Student: The target is a DinB-like domain-containing protein from Bacillaceae: MDHHEQVRQQLIKSVSGLSDEQLNTRAAKGSWTIAQVLEHLYLIETSIAAMIAHTVKHGESQPVEEKPIHLTVDRSKKVEAPDFARPDNRFFTRHELEEKLHQSRQRLRQITEQANPADLEAKSFPHPIFGPLNLKQWVEFVGYHEQRHLAQIEEIKAQLP

The starting minibinder is: MSERERKMRELFRRLQEIVERYRRKHGLEEFEMDEEEAERLFRFLEEDDRALEFYLTALAVFFPDDPEAQRLMMEILRLRRQ

Modelled complex:
């Protein structure tokens, strides 16, 4: 099973026992709730899927070396995001968030399964630290990004009353 | 070149200086861009608003507690949307 699929299974399991109230409890002032972390994961996966779809359609075939993207694990506990990736500050139900995460994952799978496998390796768009990543590596990045936020969720869970 | 483009290039240059500092701190110097690569990146981001917004979102992951980086990213987005 691909790493990003394994991490998604772990993510869903991690929150499955939490009530909607727990998901939306702000454990510390200025930090995200678990619900906000999940909404952020939805926004990022949706954005990566859209960039992959755009790049499959419009990108030039120019293979790039695979990068050590596992080294992108953030060492900070707090995440800032531009407006389009900043989660709303509102109450989210687990059902709503799980449906959103299902939809963004289904879109990612659909785009990658329908793409020519050669394009996934030959086309790229820039990562701010590593430079261009091929589209296969961008799918892998979704997993590493979720893995970091799963660790954040576990920390928030430990702080819940 | 227009004044708007000149301002955007200066904001981008300042942002890239922060990124280079991160690369040096973490042993990632091999990913530093030369001038040609930086120009290609700038043009790629100028041609597609979604690409720019995504690039800055991915960058923000690495600077969650850096007010200067966040201010530069916000200023880039504001200038783009004018």
């Amino acid at each position: 099973m691909d790493h990003h699929e394994q991490v998604r299974q772990q993510l869903i399991k991690s929150v499955s026992g939490l009530s909607d109230e727990q998901l939306n409890t702000r454990a510390a002032k200025g930090s995200w709730t678990i619900a906000q972390v999940l909404e952020h994961l939805y926004l990022i996966e949706t954005s990566i899927a859209a960039m992959i779809a755009h790049t499959v359609k419009h990108g030039e075939s120019q293979p790039v070396e695979e990068k050590p993207i596992h080294l992108t694990v953030d060492r900070s506990k707090k995440v800032e995001a531009p407006d389009f990736a900043r989660p709303d500050n509102r109450f989210f139900t687990r059902h709503e968030l799980e449906e959103k995460l299902h939809q963004s994952r289904q879109r990612l799978r659909q785009i990658t399964e329908q793409a020519n496998p050669a394009d996934l390796e030959a086309k790229s768009f820039p990562h701010p630290i590593f430079g261009p990543l091929n589209l296969k590596q961008w799918v892998e990045f979704v997993g590493y990004h979720e893995q970091r936020h799963l660790a954040q969720i576990e920390e928030i869970k430990a702080q819940l009353p | 070149m227009s004044e708007r483009e000149r301002k955007m290039r200066e904001l981008f240059r300042r942002l890239q200086e922060i990124v280079e500092r991160y690369r040096r701190k973490h042993g990632l110097e091999e990913f530093e861009m030369d001038e040609e690569e930086a120009e290609r990146l700038f043009r790629f981001l100028e041609e597609d608003d979604r690409a720019l917004e995504f690039y800055l979102t991915a960058l923000a992951v690495f600077f969650p507690d850096d007010p200067e980086a966040q201010r530069l990213m916000m200023e880039i987005l504001r200038l783009r949307r004018q």

Tutor: All structures and binding effects here are computed rather than measured, so they may be mistaken.

Student: What does Y55→K do? In the binder's third helix, Y55 rests against target P128.

Tutor: The mutant is predicted to bind much more weakly. It has no reliable pose, so the reason is uncertain, but aromatic rings stack well against proline, and a flexible, charged lysine is probably a poor substitute.

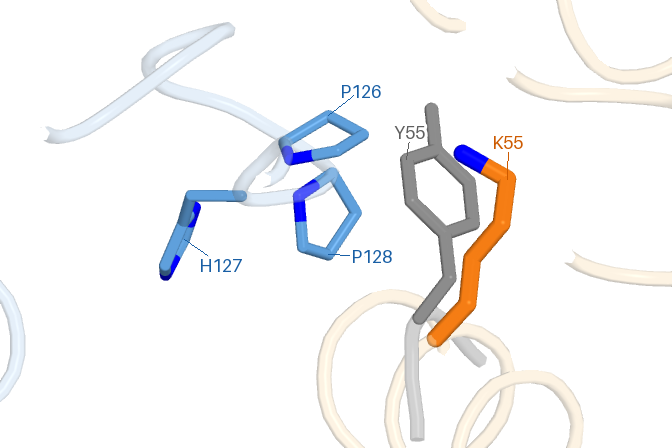
Y55→K near target P126, H127 and P128, with the old side chain gray, the new one orange and target residues blue. These views use one predicted model apiece and draw its polar contacts as dashes; the description keeps to bonds found in a majority of the models.

Student: In the binder's first helix, R23 hydrogen-bonds to the backbone of target P128 and I129 and leans on I129. What about R23→V?

Tutor: That is predicted to impair binding severely. Valine only grazes I129, and its short, nonpolar side chain cannot donate hydrogen bonds, which likely explains the loss.

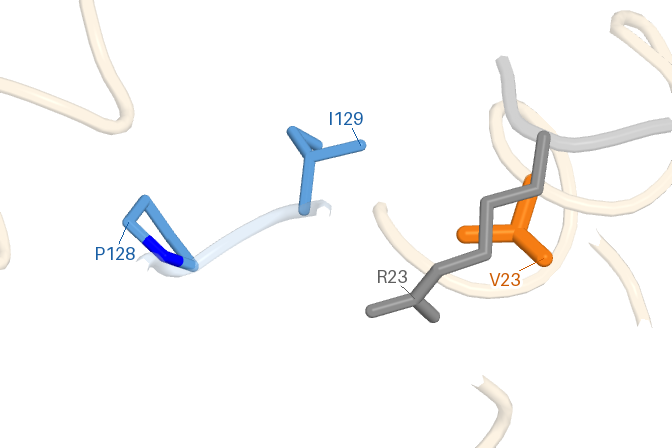
R23→V beside target P128 and I129.

Student: And R23→Y, replacing those same arginine contacts with a larger residue than valine?

Tutor: Predicted binding is again far worse, and no pose can be trusted. Presumably a rigid ring with a hydroxyl cannot reproduce arginine's hold on the backbone.

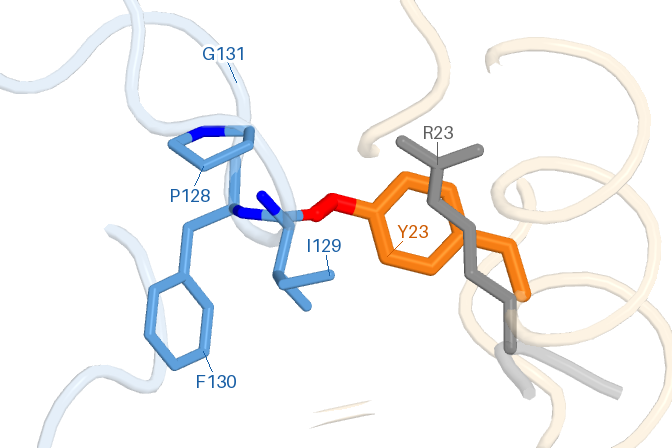
R23→Y with target P128, I129, F130 and G131.

Student: Binder L56, in the third helix, only brushes target P82. How does L56→K fare?

Tutor: It is predicted to bind much worse. Lysine lies against target F84 and hydrogen-bonds to its backbone, but the pose shifts. Binder F31 loses target F130, binder D48 and R50 lose target H54 and M51, and binder E30 approaches the like-charged target E65. The rearrangement seems to cost more than the new contacts repay.

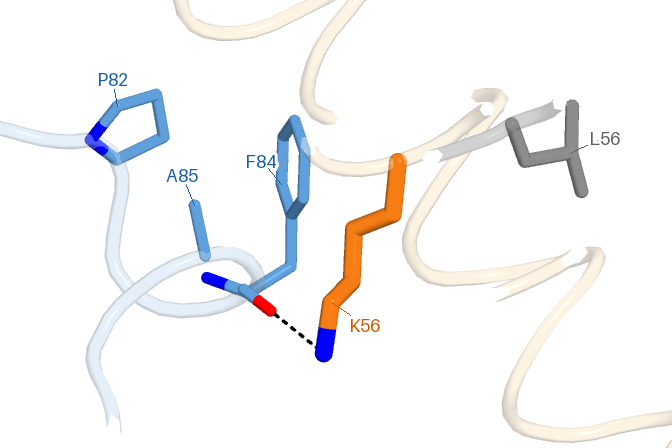
L56→K near target P82, F84 and A85.

Student: Would R23→M, with its long, flexible chain, stand in for the arginine at target P128 and I129?

Tutor: The mutant is predicted to bind more weakly. Methionine hardly reaches I129, and binder F62 loses target T72. Every replacement tried here lacks arginine's guanidinium group, suggesting that its backbone hydrogen bonds matter more than length alone.

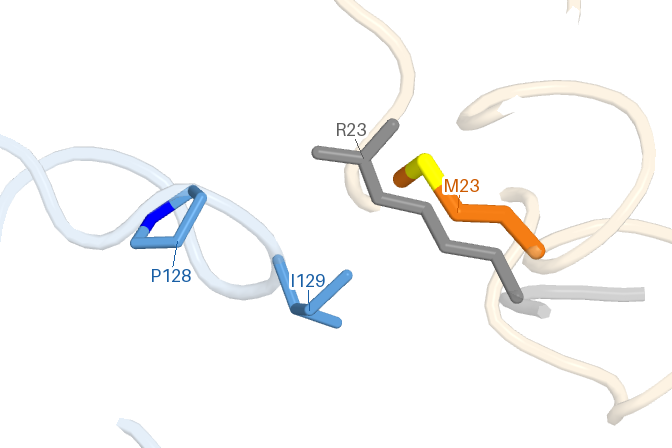
R23→M beside target P128 and I129.

Student: What about D65→S? This binder loop residue skims target S76 and K78.

Tutor: Predicted binding is essentially unchanged. Serine makes no lasting contact, and binder T57 slips off target F84. The aspartate probably contributes little, and the starting design remains the template.

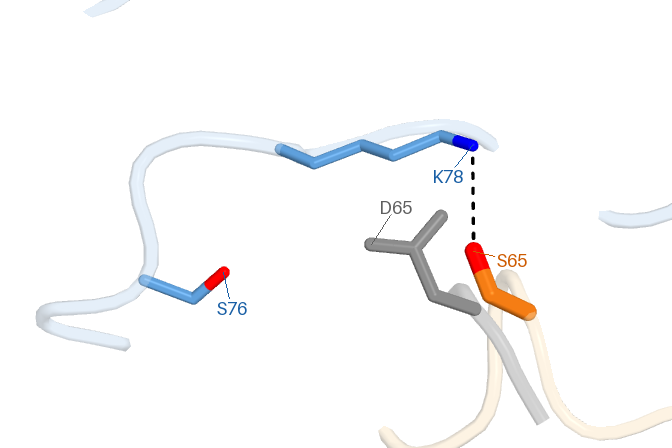
D65→S near target S76 and K78.

Student: V61, in the binder's third helix, sits against target R148. What happens with V61→D?

Tutor: This mutation is predicted to improve binding, and it enters the template. Aspartate forms a salt bridge with R148 and a hydrogen bond to target H145. A carboxylate apparently suits this basic, histidine-rich patch better than valine, even though binder D48 and R50 lose their contacts with target H54 and M51.

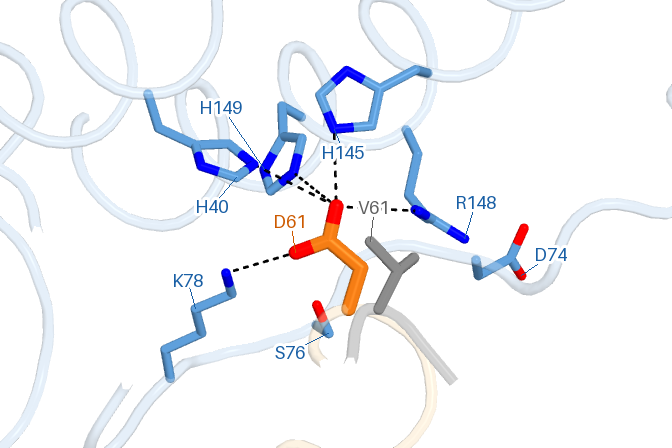
V61→D among target H40, K78, H145, R148 and H149.

Student: Binder M73, in the fourth helix, has no consistent partner on the target. What does M73→I do?

Tutor: It is predicted to impair binding. Isoleucine gains contact with target F84, so the contacts don't explain the result. Its branching near the backbone may fit the helix less well.

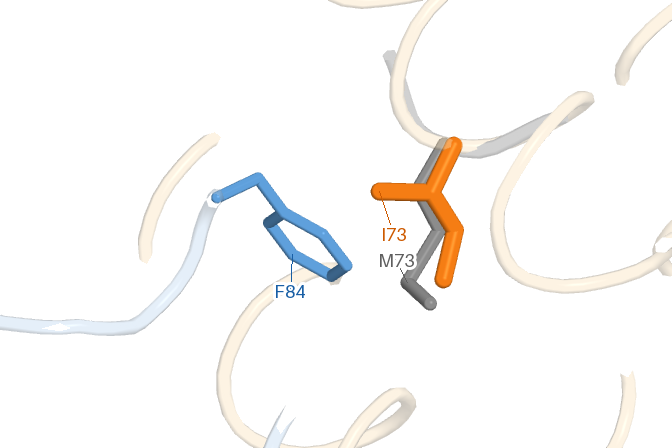
M73→I beside target F84.

Student: A turn along that helix, binder L77 touches target F84. What about L77→F?

Tutor: The mutant is predicted to bind about as well as the template and is not kept. Phenylalanine has no steady contact with the target, so this particular touch on F84 looks dispensable.

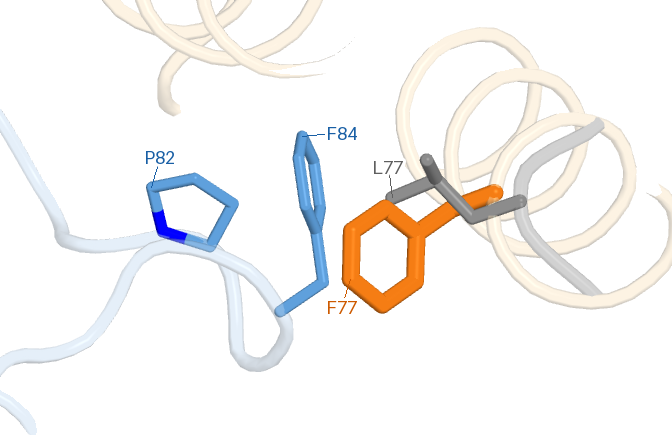
L77→F near target P82 and F84.

Student: F62, in the binder's third helix, nestles against target T72, H127 and I129. How does F62→H compare?

Tutor: There is little change in predicted binding, so the template stays. Histidine retains only the I129 contact, which suggests that the phenyl ring is not essential.

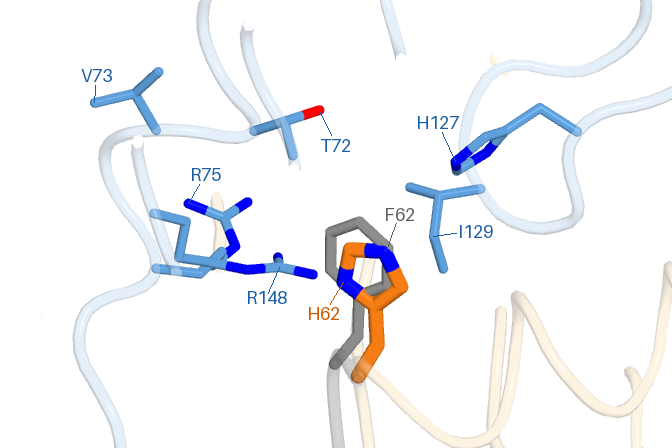
F62→H with target T72, H127, I129 and R148.

Student: And F62→E, putting a charge where that ring meets T72, H127 and I129?

Tutor: This mutant is predicted to bind more tightly and becomes the template, carrying both D61 and E62. Glutamate still lies against H127 and I129, while hydrogen-bonding to T72 and forming a salt bridge with target R148. Binder D61 also gains contact with target H40 and a backbone hydrogen bond to R148. The likely advantage is a negative charge, which neither phenylalanine nor histidine supplies, on a chain long enough to preserve some packing.

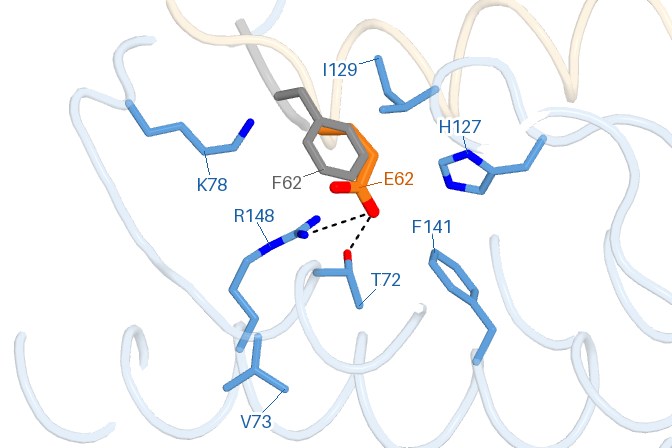
F62→E with target T72, H127, I129 and R148.

Student: Binder A58, in the same helix, touches target P128. What comes of A58→M?

Tutor: Predicted binding stays about level, so alanine remains. Methionine keeps P128 and also reaches target I44 and F141. There seems to be room, but the added contact may only offset the cost of immobilizing a flexible side chain.

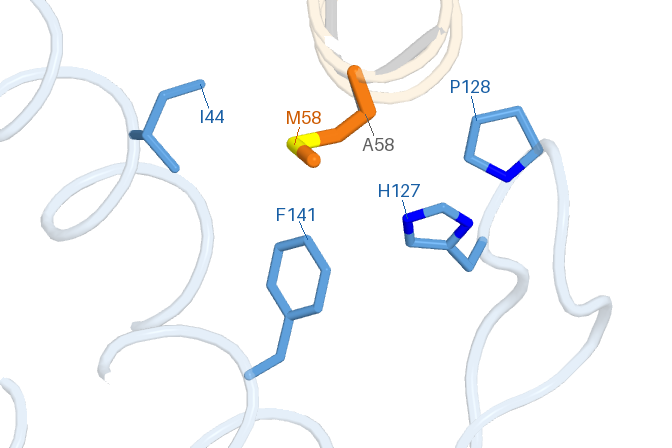
A58→M among target I44, H127, P128 and F141.

Student: What about M33→R, in a binder loop where methionine makes no stable contact with the target?

Tutor: It makes no appreciable difference to predicted binding and is not adopted. Arginine only flits past target H127, P128 and G131, probably too loosely to matter.

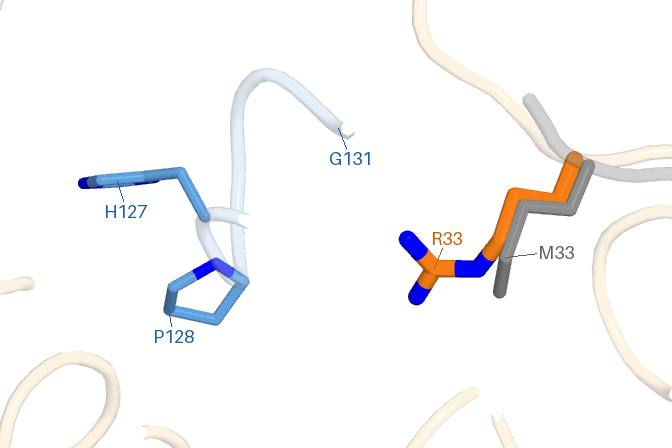
M33→R near target H127, P128 and G131.

Student: L59, in the binder's third helix, also meets target P128. What does L59→A do?

Tutor: The mutant is predicted to bind much like the template, which keeps its leucine. Alanine still touches P128; binder Y55 gains target P126, while binder D61 loses target H40. Leucine's extra bulk appears unnecessary.

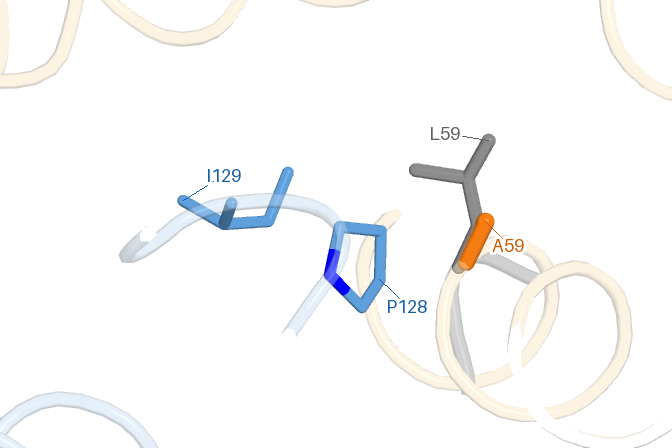
L59→A beside target P128 and I129.

Student: V19, in the binder's first helix, lightly touches target P128 and I129. And V19→I?

Tutor: Predicted binding holds steady, and valine stays. Isoleucine makes the same faint contacts, so an extra carbon apparently does not close the gap.

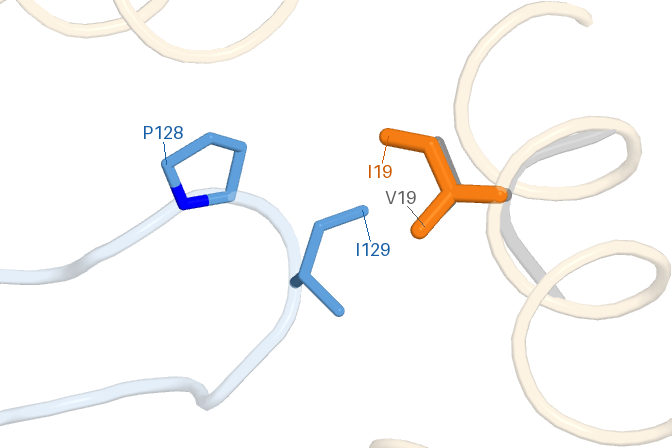
V19→I near target P128 and I129.

Student: F54, in the binder's third helix, sits among target S47, I48, M51, F125 and W138. How does F54→W fare?

Tutor: It is predicted to bind worse. Tryptophan keeps those partners and adds target I44, but binder D61 loses its backbone hydrogen bond to target R148. The larger ring may nudge the helix and disturb that polar patch.

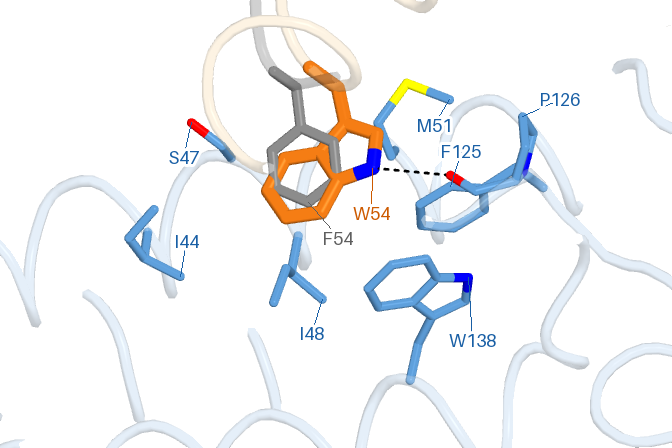
F54→W among target I44, S47, I48, M51, F125 and W138.

Student: Which design comes out best overall?

Tutor: The template with V61→D and F62→E, which has a confidently modelled interface and is predicted to bind better than the start: MSERERKMRELFRRLQEIVERYRRKHGLEEFEMDEEEAERLFRFLEEDDRALEFYLTALADEFPDDPEAQRLMMEILRLRRQ

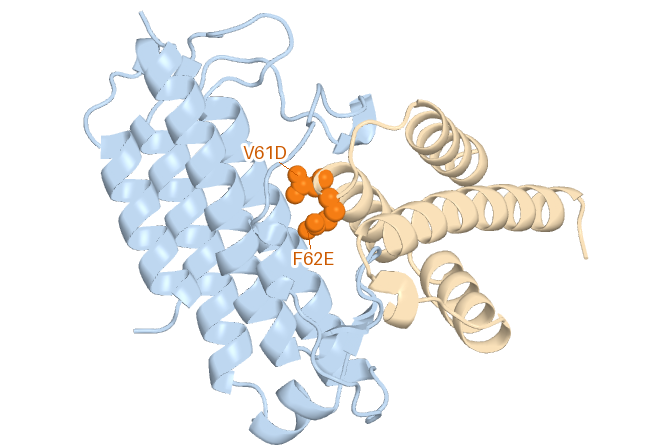
The final complex, with the target pale blue, the binder pale orange and the side chains that differ from the start as orange spheres.

Student: So what does this target want from a binder?

Tutor: The predictions favor acidic residues at binder positions 61 and 62. In the final model both form salt bridges with target R148, while D61 hydrogen-bonds to target H40, H145 and H149, and E62 to target T72. They also favor arginine at binder 23 to grip the backbone of target P128 and I129, tyrosine at 55 against P128, and phenylalanine at 54 in the largely hydrophobic pocket around target M51, F125 and W138. Binder Y22, F31, L41 and F44 add packing along target F125 to F130, though their importance is untested.

Binder positions 19, 33, 58, 59, 65 and 77 tolerate the substitutions tried, without predicted gain. The changes to avoid are replacing R23, putting lysine at 55 or 56, enlarging F54 to tryptophan and placing isoleucine at 73. Extra hydrophobic contact alone brings no predicted benefit in these mutants; the gains come from matching the charge and hydrogen bonding around target R148.